User: A tryptophan marks a helical surface on my target, a serine/threonine protein kinase from Thermoactinomycetaceae. What does an 86-residue minibinder need there?

Target: MDHQFIESLIEQVEFQVYPDNRVVTVHQIPEELQLVGKGTDAVVVRHLAYPRFAFKVYARERLDKLENEYKVYQQLGDSPYFCVCYSKGSRFLVLSYEQGPTLYECLEQGIVIPEQVIIDVEQARAYVRKVGLNPRDIHLKNIIMQNGRAKLIDVSEYIREGNDGRWEHLLQAYELFYPLIRGKRIPHWIIELVKRLYYKQVHQQFSLMEFGRWFLHLFRNVKQDEDHVGKGEK

Starting binder: MTEIKKLFIPDFNGGLTVTLKIIRDDDGYIKKVEVTTDKDGMEIEVLPYPSDFDPNAYVWAIIVSKDGKILVIIVLLNNIKVFPLN

Predicted complex (target, then binder):
Amino acid sequence: MDHQFIESLIEQVEFQVYPDNRVVTVHQIPEELQLVGKGTDAVVVRHLAYPRFAFKVYARERLDKLENEYKVYQQLGDSPYFCVCYSKGSRFLVLSYEQGPTLYECLEQGIVIPEQVIIDVEQARAYVRKVGLNPRDIHLKNIIMQNGRAKLIDVSEYIREGNDGRWEHLLQAYELFYPLIRGKRIPHWIIELVKRLYYKQVHQQFSLMEFGRWFLHLFRNVKQDEDHVGKGEK
Amino acid sequence: MTEIKKLFIPDFNGGLTVTLKIIRDDDGYIKKVEVTTDKDGMEIEVLPYPSDFDPNAYVWAIIVSKDGKILVIIVLLNNIKVFPLN
Repeated sequence: MDHQFIESLIEQVEFQVYPDNRVVTVHQIPEELQLVGKGTDAVVVRHLAYPRFAFKVYARERLDKLENEYKVYQQLGDSPYFCVCYSKGSRFLVLSYEQGPTLYECLEQGIVIPEQVIIDVEQARAYVRKVGLNPRDIHLKNIIMQNGRAKLIDVSEYIREGNDGRWEHLLQAYELFYPLIRGKRIPHWIIELVKRLYYKQVHQQFSLMEFGRWFLHLFRNVKQDEDHVGKGEK
Repeated sequence: MTEIKKLFIPDFNGGLTVTLKIIRDDDGYIKKVEVTTDKDGMEIEVLPYPSDFDPNAYVWAIIVSKDGKILVIIVLLNNIKVFPLN
């Protein structure tokens, strides 16, 4: 990969960040680059001549986050559970381009999440701890599935101390409730509602069993209404 | 067009009356839902529902009592569904 050529193209990438952490607004991407993702601090672009690479381009105001994420990748080293970070430029990381649906998209599309994905995330979390990092911020949008295997993306939070408990709740939900919804499409609005209710209860006496039973009641009620309305073949 | 619906939920917060003010556009689709209750201290959040398969917007009302119990009301085009979380 011609690093100086890529540097010159990425210098032309312009986007605006916001103090309230909303998704960036893109102003300019050179024609040679394809925009494939946007975050709050960075955009992800590709070049067709380098199809195995993704370039995570940071705002100039956020280069401290570039440095932190690069340190995380250096400490992770080579692993089957994460992107490869090949190098760092002036304002970007060179990452392996990873394709596949997120687990969120798997729920929306009715794509079955096999147990091996759960085992892989558990092994990835153990690996993260072994190298002295903290496997945080692990949720449905940060796990992609490739050929029935898991890959974790967006590792920036692993330098923060402590456990946020998010994966433990997902693991329990998978074991207790996923068999009852396996292979069924979960509407986007139900997933967003469940997420919002979870965050409202996380600081109280939270019962995963009560929450899961409530979700199943709601989900079955919605599916029953769809059947009675004669929902078309979509 | 404005439509007022009152719901009584007997097993929530000792009996809660919820008033829904449903505002529709000229085509009959839900434009806005305003939510009030007959008791003070309720946290009320009203969210539009984005639909991938139905052009009618659903509206969620999430009501949280002082002791942390949650009531979800889903307002559909022709129906209202209520889901207390105990």

Advisor: That residue is the target's Trp214. Here, residues numbered above 86 are the target's and the rest are the binder's. All structures and binding effects are computed, not measured. Each design is built from and compared with the reference, the best design so far.

User: Give a verdict on I70T with L77K: is predicted binding tighter, looser or the same?

Advisor: Tighter. The starting binder has no reliable placement on the target. Now Thr70, on a strand, hydrogen bonds to Gln201, while Lys77, in a loop, finds no lasting partner. A hydroxyl plausibly suits the glutamine amide, but neither substitution is tested alone. This design becomes the reference.

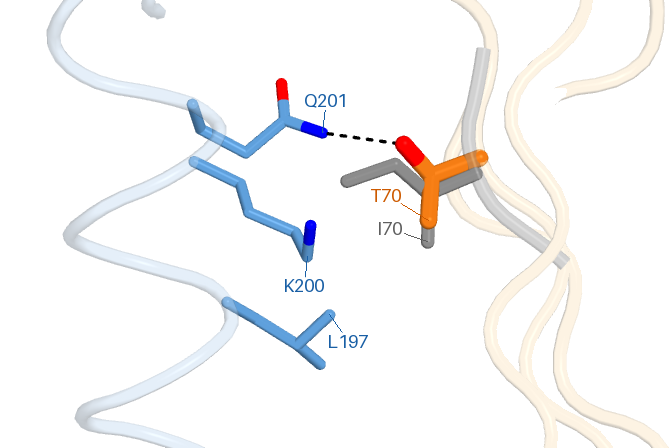
I70T is shown with the old side chain gray, the new one orange, and target Leu197, Lys200 and Gln201 blue. In every panel, a dashed line is a polar contact in that particular model; a bond that most other predictions lack is treated as absent in the text.

User: What is the expected affinity change for F53S with N86H?

Advisor: A large increase. Both are loop positions. Phe53 rested against His188, whereas Ser53 only grazes Glu226; position 86 brushes Glu210 either way. The binder shifts: Trp60 leaves Trp189, Glu192 and Leu193, Tyr49 settles against the latter two, and Asp52 meets Pro187. This reseating may explain the gain. Both substitutions are kept.

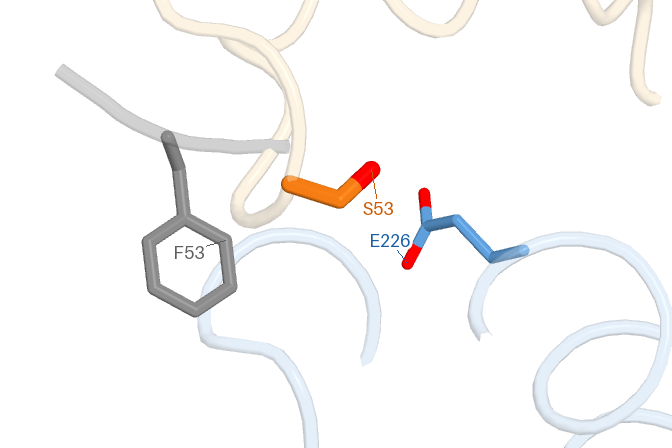
F53S is shown near target Glu226, with the old binder laid onto the new pose.

User: Is D52P with K81R tolerated without loss of predicted affinity?

Advisor: No, much is lost, and the binder cannot be placed reliably. In the reference, loop residue Asp52 touches Pro187 and hydrogen bonds to the His188 backbone, while strand residue Lys81 bonds to Asn221 and pairs with Asp225. Proline constrains the loop and arginine reshapes the charged tip; either could be responsible. The reference stands.

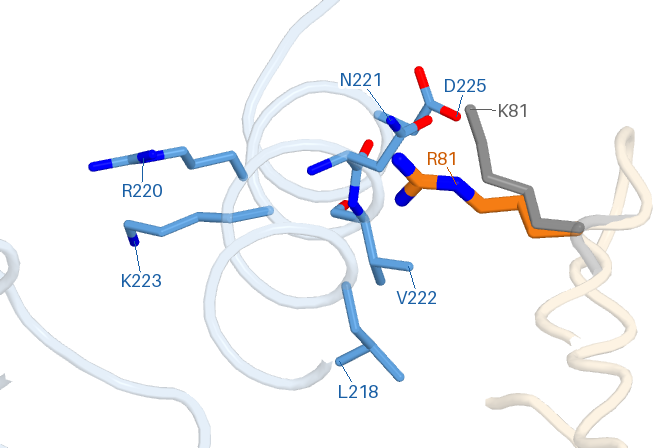
K81R is laid onto the reference pose near target Asn221 and Asp225.

User: Does Y49V with F83H give tighter, looser or unchanged modelled binding?

Advisor: Far looser. Tyr49 spans Trp189, Glu192 and Leu193, but valine reaches only Trp189. His83 retains the contacts of Phe83 with Trp214 and Leu218 but loses His217 and Asn221. Both strand positions cover less of the helices, a likely cost, and neither substitution is kept.

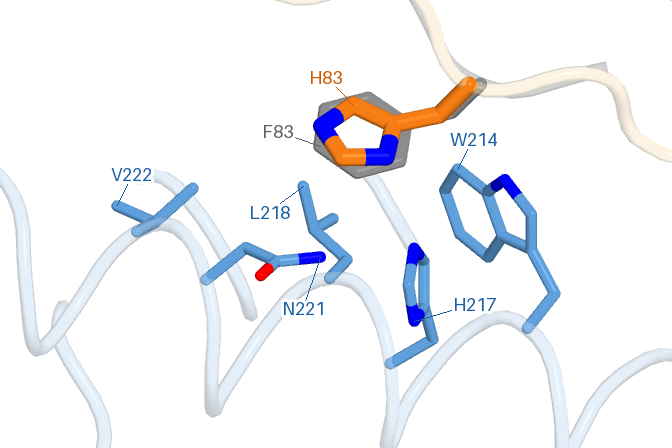
F83H is shown with target Trp214, His217, Leu218 and Asn221.

User: How is affinity expected to change with K81M and L85V?

Advisor: It falls sharply. Met81 lies against Val222 and Asp225 but cannot supply lysine's salt bridge or its hydrogen bond to Asn221. On the same strand, Leu85 reached Gln201, Phe211 and Trp214, while valine touches only Trp214. Lost charge and shorter reach may both matter. The reference stays.

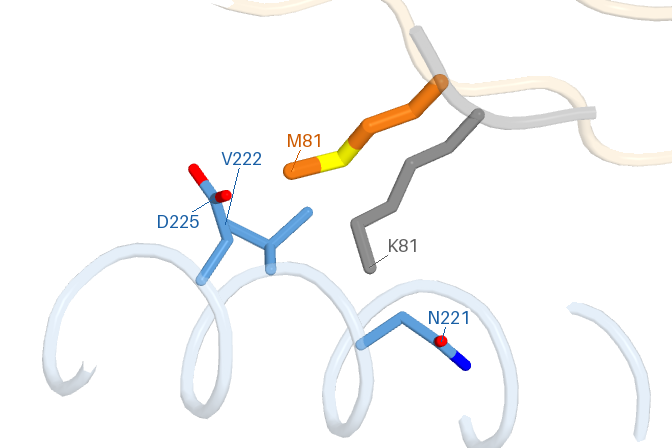
K81M is shown beside target Asn221, Val222 and Asp225.

User: Does predicted affinity withstand E45Q with S51A?

Advisor: No, it drops greatly, with no dependable pose. Strand residue Glu45 forms salt bridges with Arg196 and Lys200, which neutral glutamine cannot replace. Loop residue Ser51 only skims Glu226, so charge is the more visible explanation, though serine may matter too. Both substitutions are discarded.

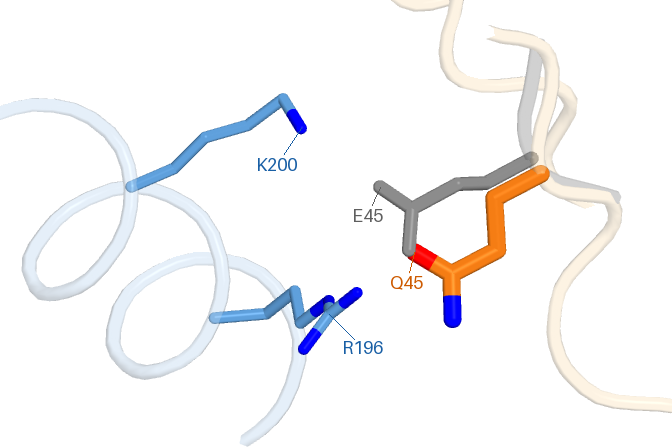
E45Q is laid onto the reference pose beside target Arg196 and Lys200.

User: What is the predicted verdict on E43T with E45F: tighter, looser or the same?

Advisor: Much looser, and the placement becomes uncertain. Glu43 pairs with Lys200, and Glu45 with both Arg196 and Lys200. Removing both acids from this strand probably leaves that basic patch without its complement. The reference is unchanged.

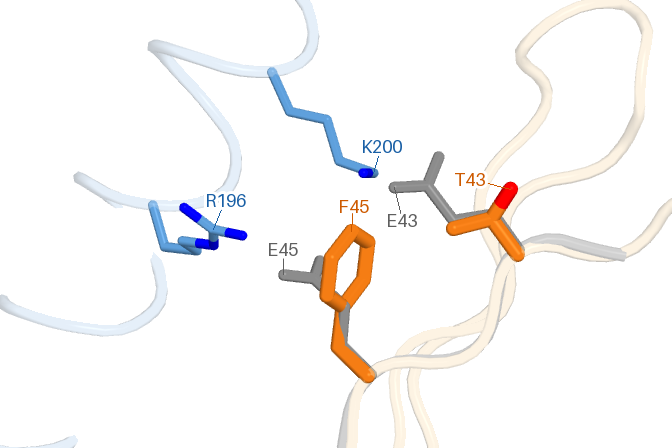
E45F and E43T are laid onto the reference pose near target Arg196 and Lys200.

User: What affinity change is expected from L47R with Y49Q?

Advisor: A large decrease, without a trustworthy pose. Leu47 sits lightly against Arg196, where another arginine could be repelled. Glutamine also removes the ring that covers Trp189, Glu192 and Leu193. The two effects cannot be separated, and the design is dropped.

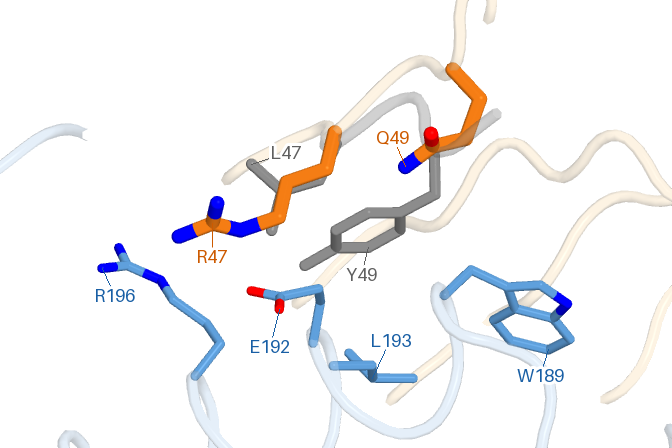
Y49Q and L47R are laid onto the reference pose by target Trp189, Glu192, Leu193 and Arg196.

User: Is P48M with A57V tolerated without losing computed affinity?

Advisor: Yes, and it even improves. Loop residue Ala57 had no regular partner, but the larger valine reaches Val229, a natural hydrophobic match. Position 48 makes no persistent contact before or after. Asp52 and Ser53 gain hydrogen bonds to Glu226, although Glu45 loses Lys200. A better seated loop may account for the gain. This is the new reference.

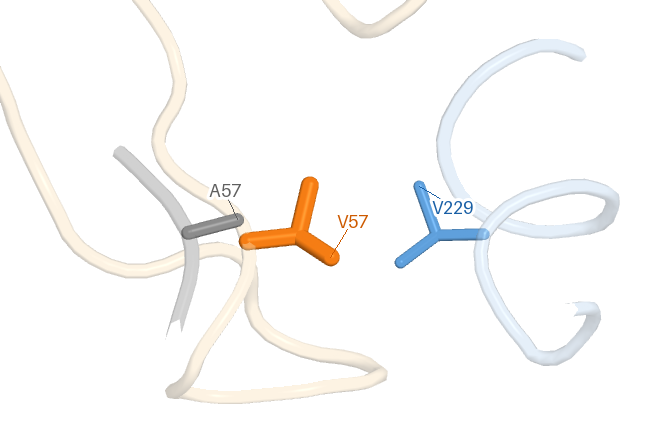
A57V is shown with target Val229.

User: For Y49F with L76M, is modelled binding tighter, looser or the same?

Advisor: Looser. Phe49 preserves tyrosine's packing against Trp189 and Glu192. Strand residue Leu76 touched Asp225, Glu226 and Val229, whereas methionine meets Trp189 instead. Ser53 loses bonds to Glu226, and Lys77 leaves Val229. That region seems to suffer, though the missing tyrosine hydroxyl may also count. The reference holds.

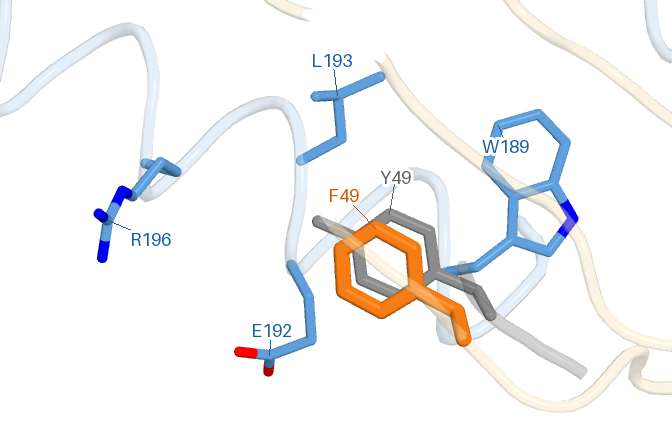
Y49F is shown among target Trp189, Glu192, Leu193 and Arg196.

User: What is the expected effect on affinity of T70N with F83W?

Advisor: A decrease. Asn70 rests on Leu197 and lacks threonine's bond to Gln201. Trp83 gains a hydrogen bond to His217, but loses the backbone bond to Trp214 and the packing against Asn221 and Val222. The larger ring may fit less well, though it is not tested alone. Neither substitution carries forward.

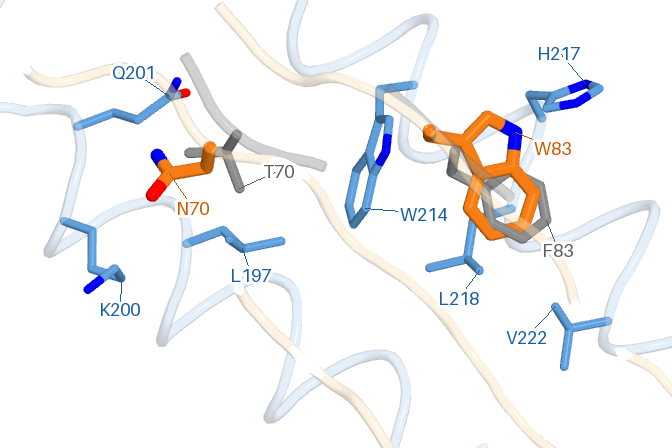
F83W and T70N are shown with target Leu197, Gln201, Trp214 and His217.

User: Can the binder take E43R with F83N and keep its predicted affinity?

Advisor: No, the loss is large and no convincing pose remains. Arginine reverses the charge that paired with Lys200. Asparagine removes the ring lying across Trp214, His217, Leu218, Asn221 and Val222. Either could undermine the interface, so the reference remains.

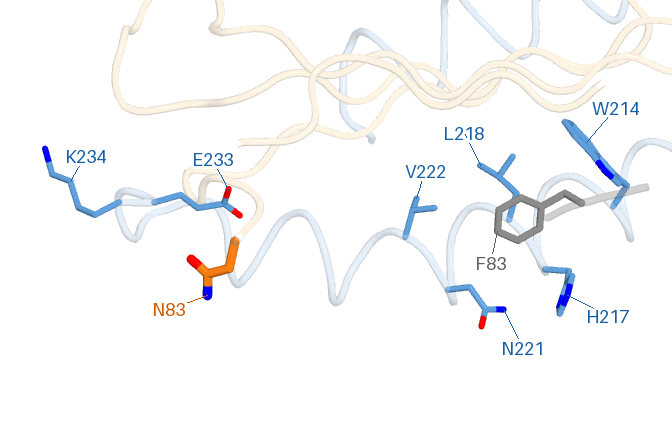
F83N is laid onto the reference pose near target Trp214, His217, Leu218 and Val222.

User: Give the computed verdict on S53N with I74M: tighter, looser or the same?

Advisor: Looser. Ser53 hydrogen bonds to Glu226 and touches Val229, while asparagine holds neither. On its strand, Met74 adds Leu193 to the Trp189 contact of isoleucine, but Asp52 loses its bond to Glu226 and Val57 leaves Val229. The loop may need serine's compactness. This design is set aside.

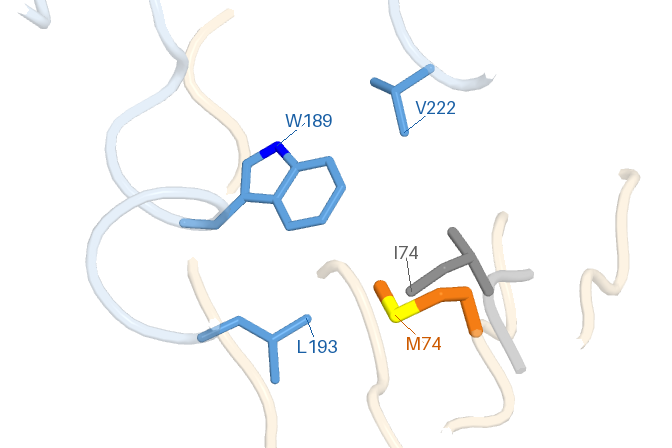
I74M is shown with target Trp189, Leu193 and Val222.

User: How should S53F with T70I change predicted affinity?

Advisor: It decreases greatly. Both positions revert to their starting residues. Phe53 loses serine's hold on Glu226, and Ile70 trades the Gln201 hydrogen bond for packing against Leu197, Lys200 and Gln201. The binder shifts as well. Hydrophobic bulk appears a poor replacement for these hydroxyls, which stay in the reference.

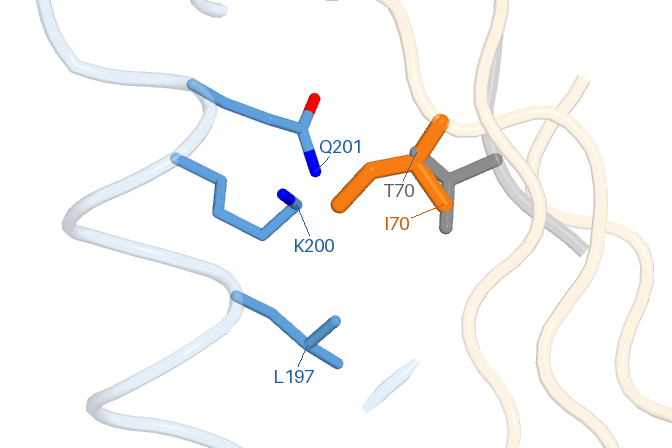
T70I is shown beside target Leu197, Lys200 and Gln201.

User: Is K81L with F83M tolerated without a loss in modelled affinity?

Advisor: No, it falls steeply. Leu81 still touches Asn221 but gives up the hydrogen bond there and the Asp225 salt bridge. Met83 keeps only His217 and Leu218. The binder moves, losing loop bonds to Glu226. Plain hydrophobic chains apparently cannot replace this charge and ring together. The reference is retained.

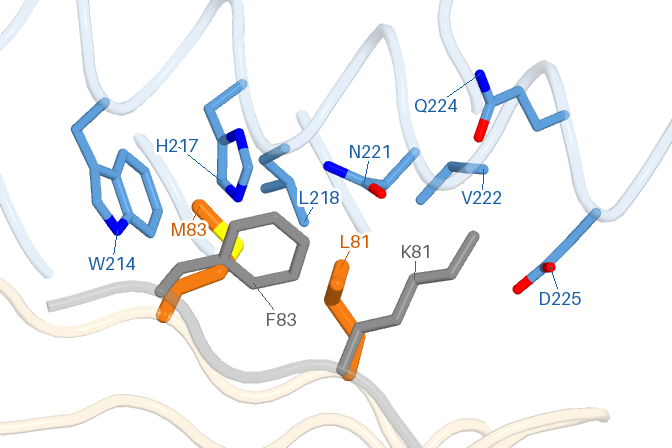
F83M and K81L are shown with target Trp214, His217, Leu218, Asn221 and Asp225.

User: Is I63A with K77E predicted to bind tighter, looser or the same?

Advisor: Far looser, with no reliable placement. Strand residue Ile63 rests on Leu197, which alanine may be too short to reach. Lys77 touches Val229 in this reference, and glutamate could be unwelcome along that acidic stretch of the target. Neither substitution is adopted.

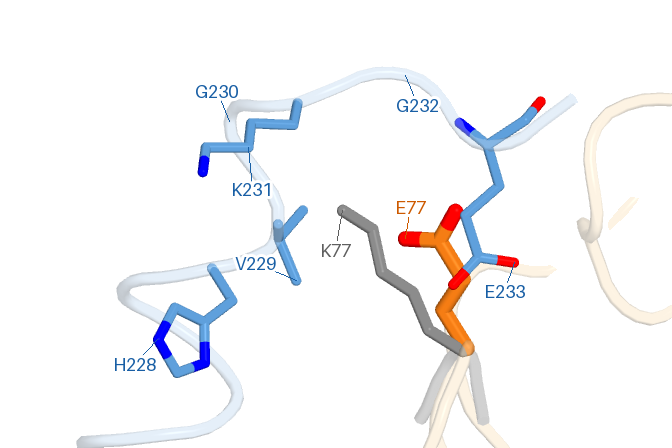
K77E is laid onto the reference pose near target Val229, Lys231 and Glu233.

User: What is the expected affinity change for L47D with H86K?

Advisor: A decrease. Asp47 replaces leucine's packing against Arg196 with a salt bridge, and Glu45 regains Lys200. Position 86 still just brushes Glu210. However, Ser53 loses its bonds to Glu226, which may outweigh the new charge pairs. The reference stays.

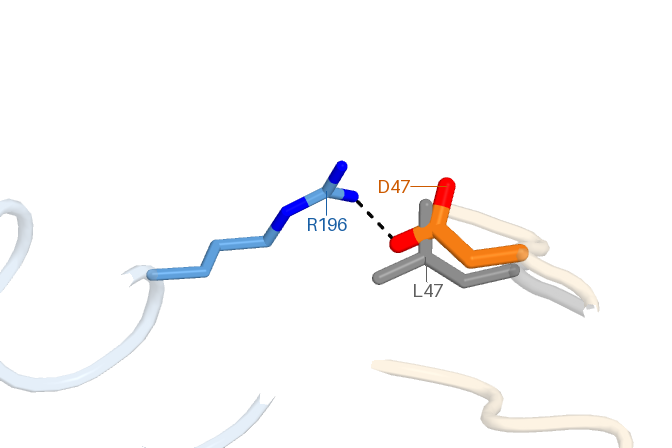
L47D is shown with target Arg196.

User: Is predicted affinity preserved by S51A with V75I?

Advisor: No, much is lost. Ser51 hydrogen bonds to Glu226 in the reference, which alanine's side chain cannot do. Strand position 75 has no lasting contact either way. The pose changes, and Asp52 and Ser53 lose backbone bonds to Glu226. Both designs containing S51A fare badly, suggesting that the hydroxyl helps, but neither isolates it. The reference stands.

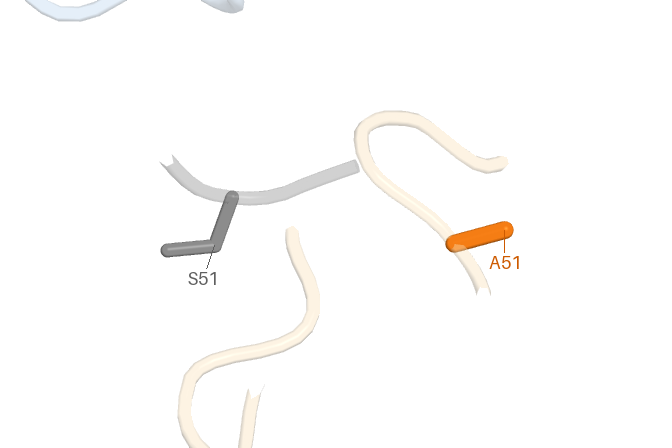
S51A is shown with the old binder laid onto the new pose and no target residue close enough to draw.

User: Which design is best overall?

Advisor: The one carrying I70T, L77K, F53S, N86H, P48M and A57V. It is predicted to bind far better than the start, with a confidently modelled interface.

Final binder: MTEIKKLFIPDFNGGLTVTLKIIRDDDGYIKKVEVTTDKDGMEIEVLMYPSDSDPNVYVWAIIVSKDGKTLVIIVLKNNIKVFPLH

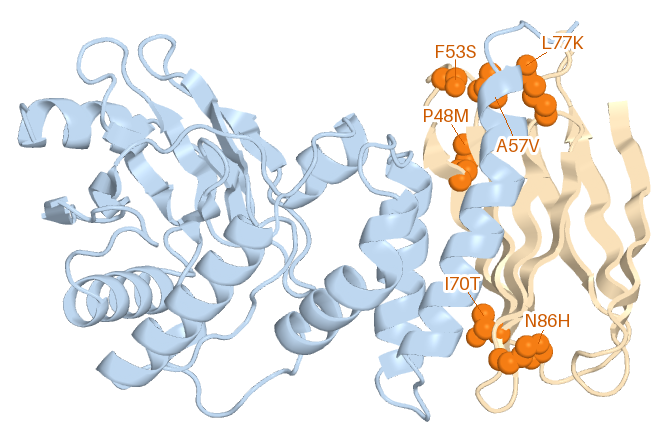
The final complex is shown with the target pale blue, the binder pale orange, and side chains that differ from the start as orange spheres.

User: What does this target want from a binder?

Advisor: The predictions favor strands that lay hydrophobic side chains across its helices: Phe83 and Leu85 around Trp214, Tyr49 against Trp189, Ile63 against Leu197, and Leu76 against Val229. Around these, they favor acids at 43 and 45 facing Lys200 and Arg196, lysine at 81 facing Asp225, and threonine at 70 for Gln201. In the loop, small hydroxyl side chains at 51 and 53 suit Glu226, and valine at 57 suits Val229.

They disfavor removing or reversing those charges, shortening the packing side chains, replacing Phe83 even with another ring, and gaining contacts at the expense of the loop's bonds to Glu226. Because the substitutions come in pairs, each preference for a single position remains an inference.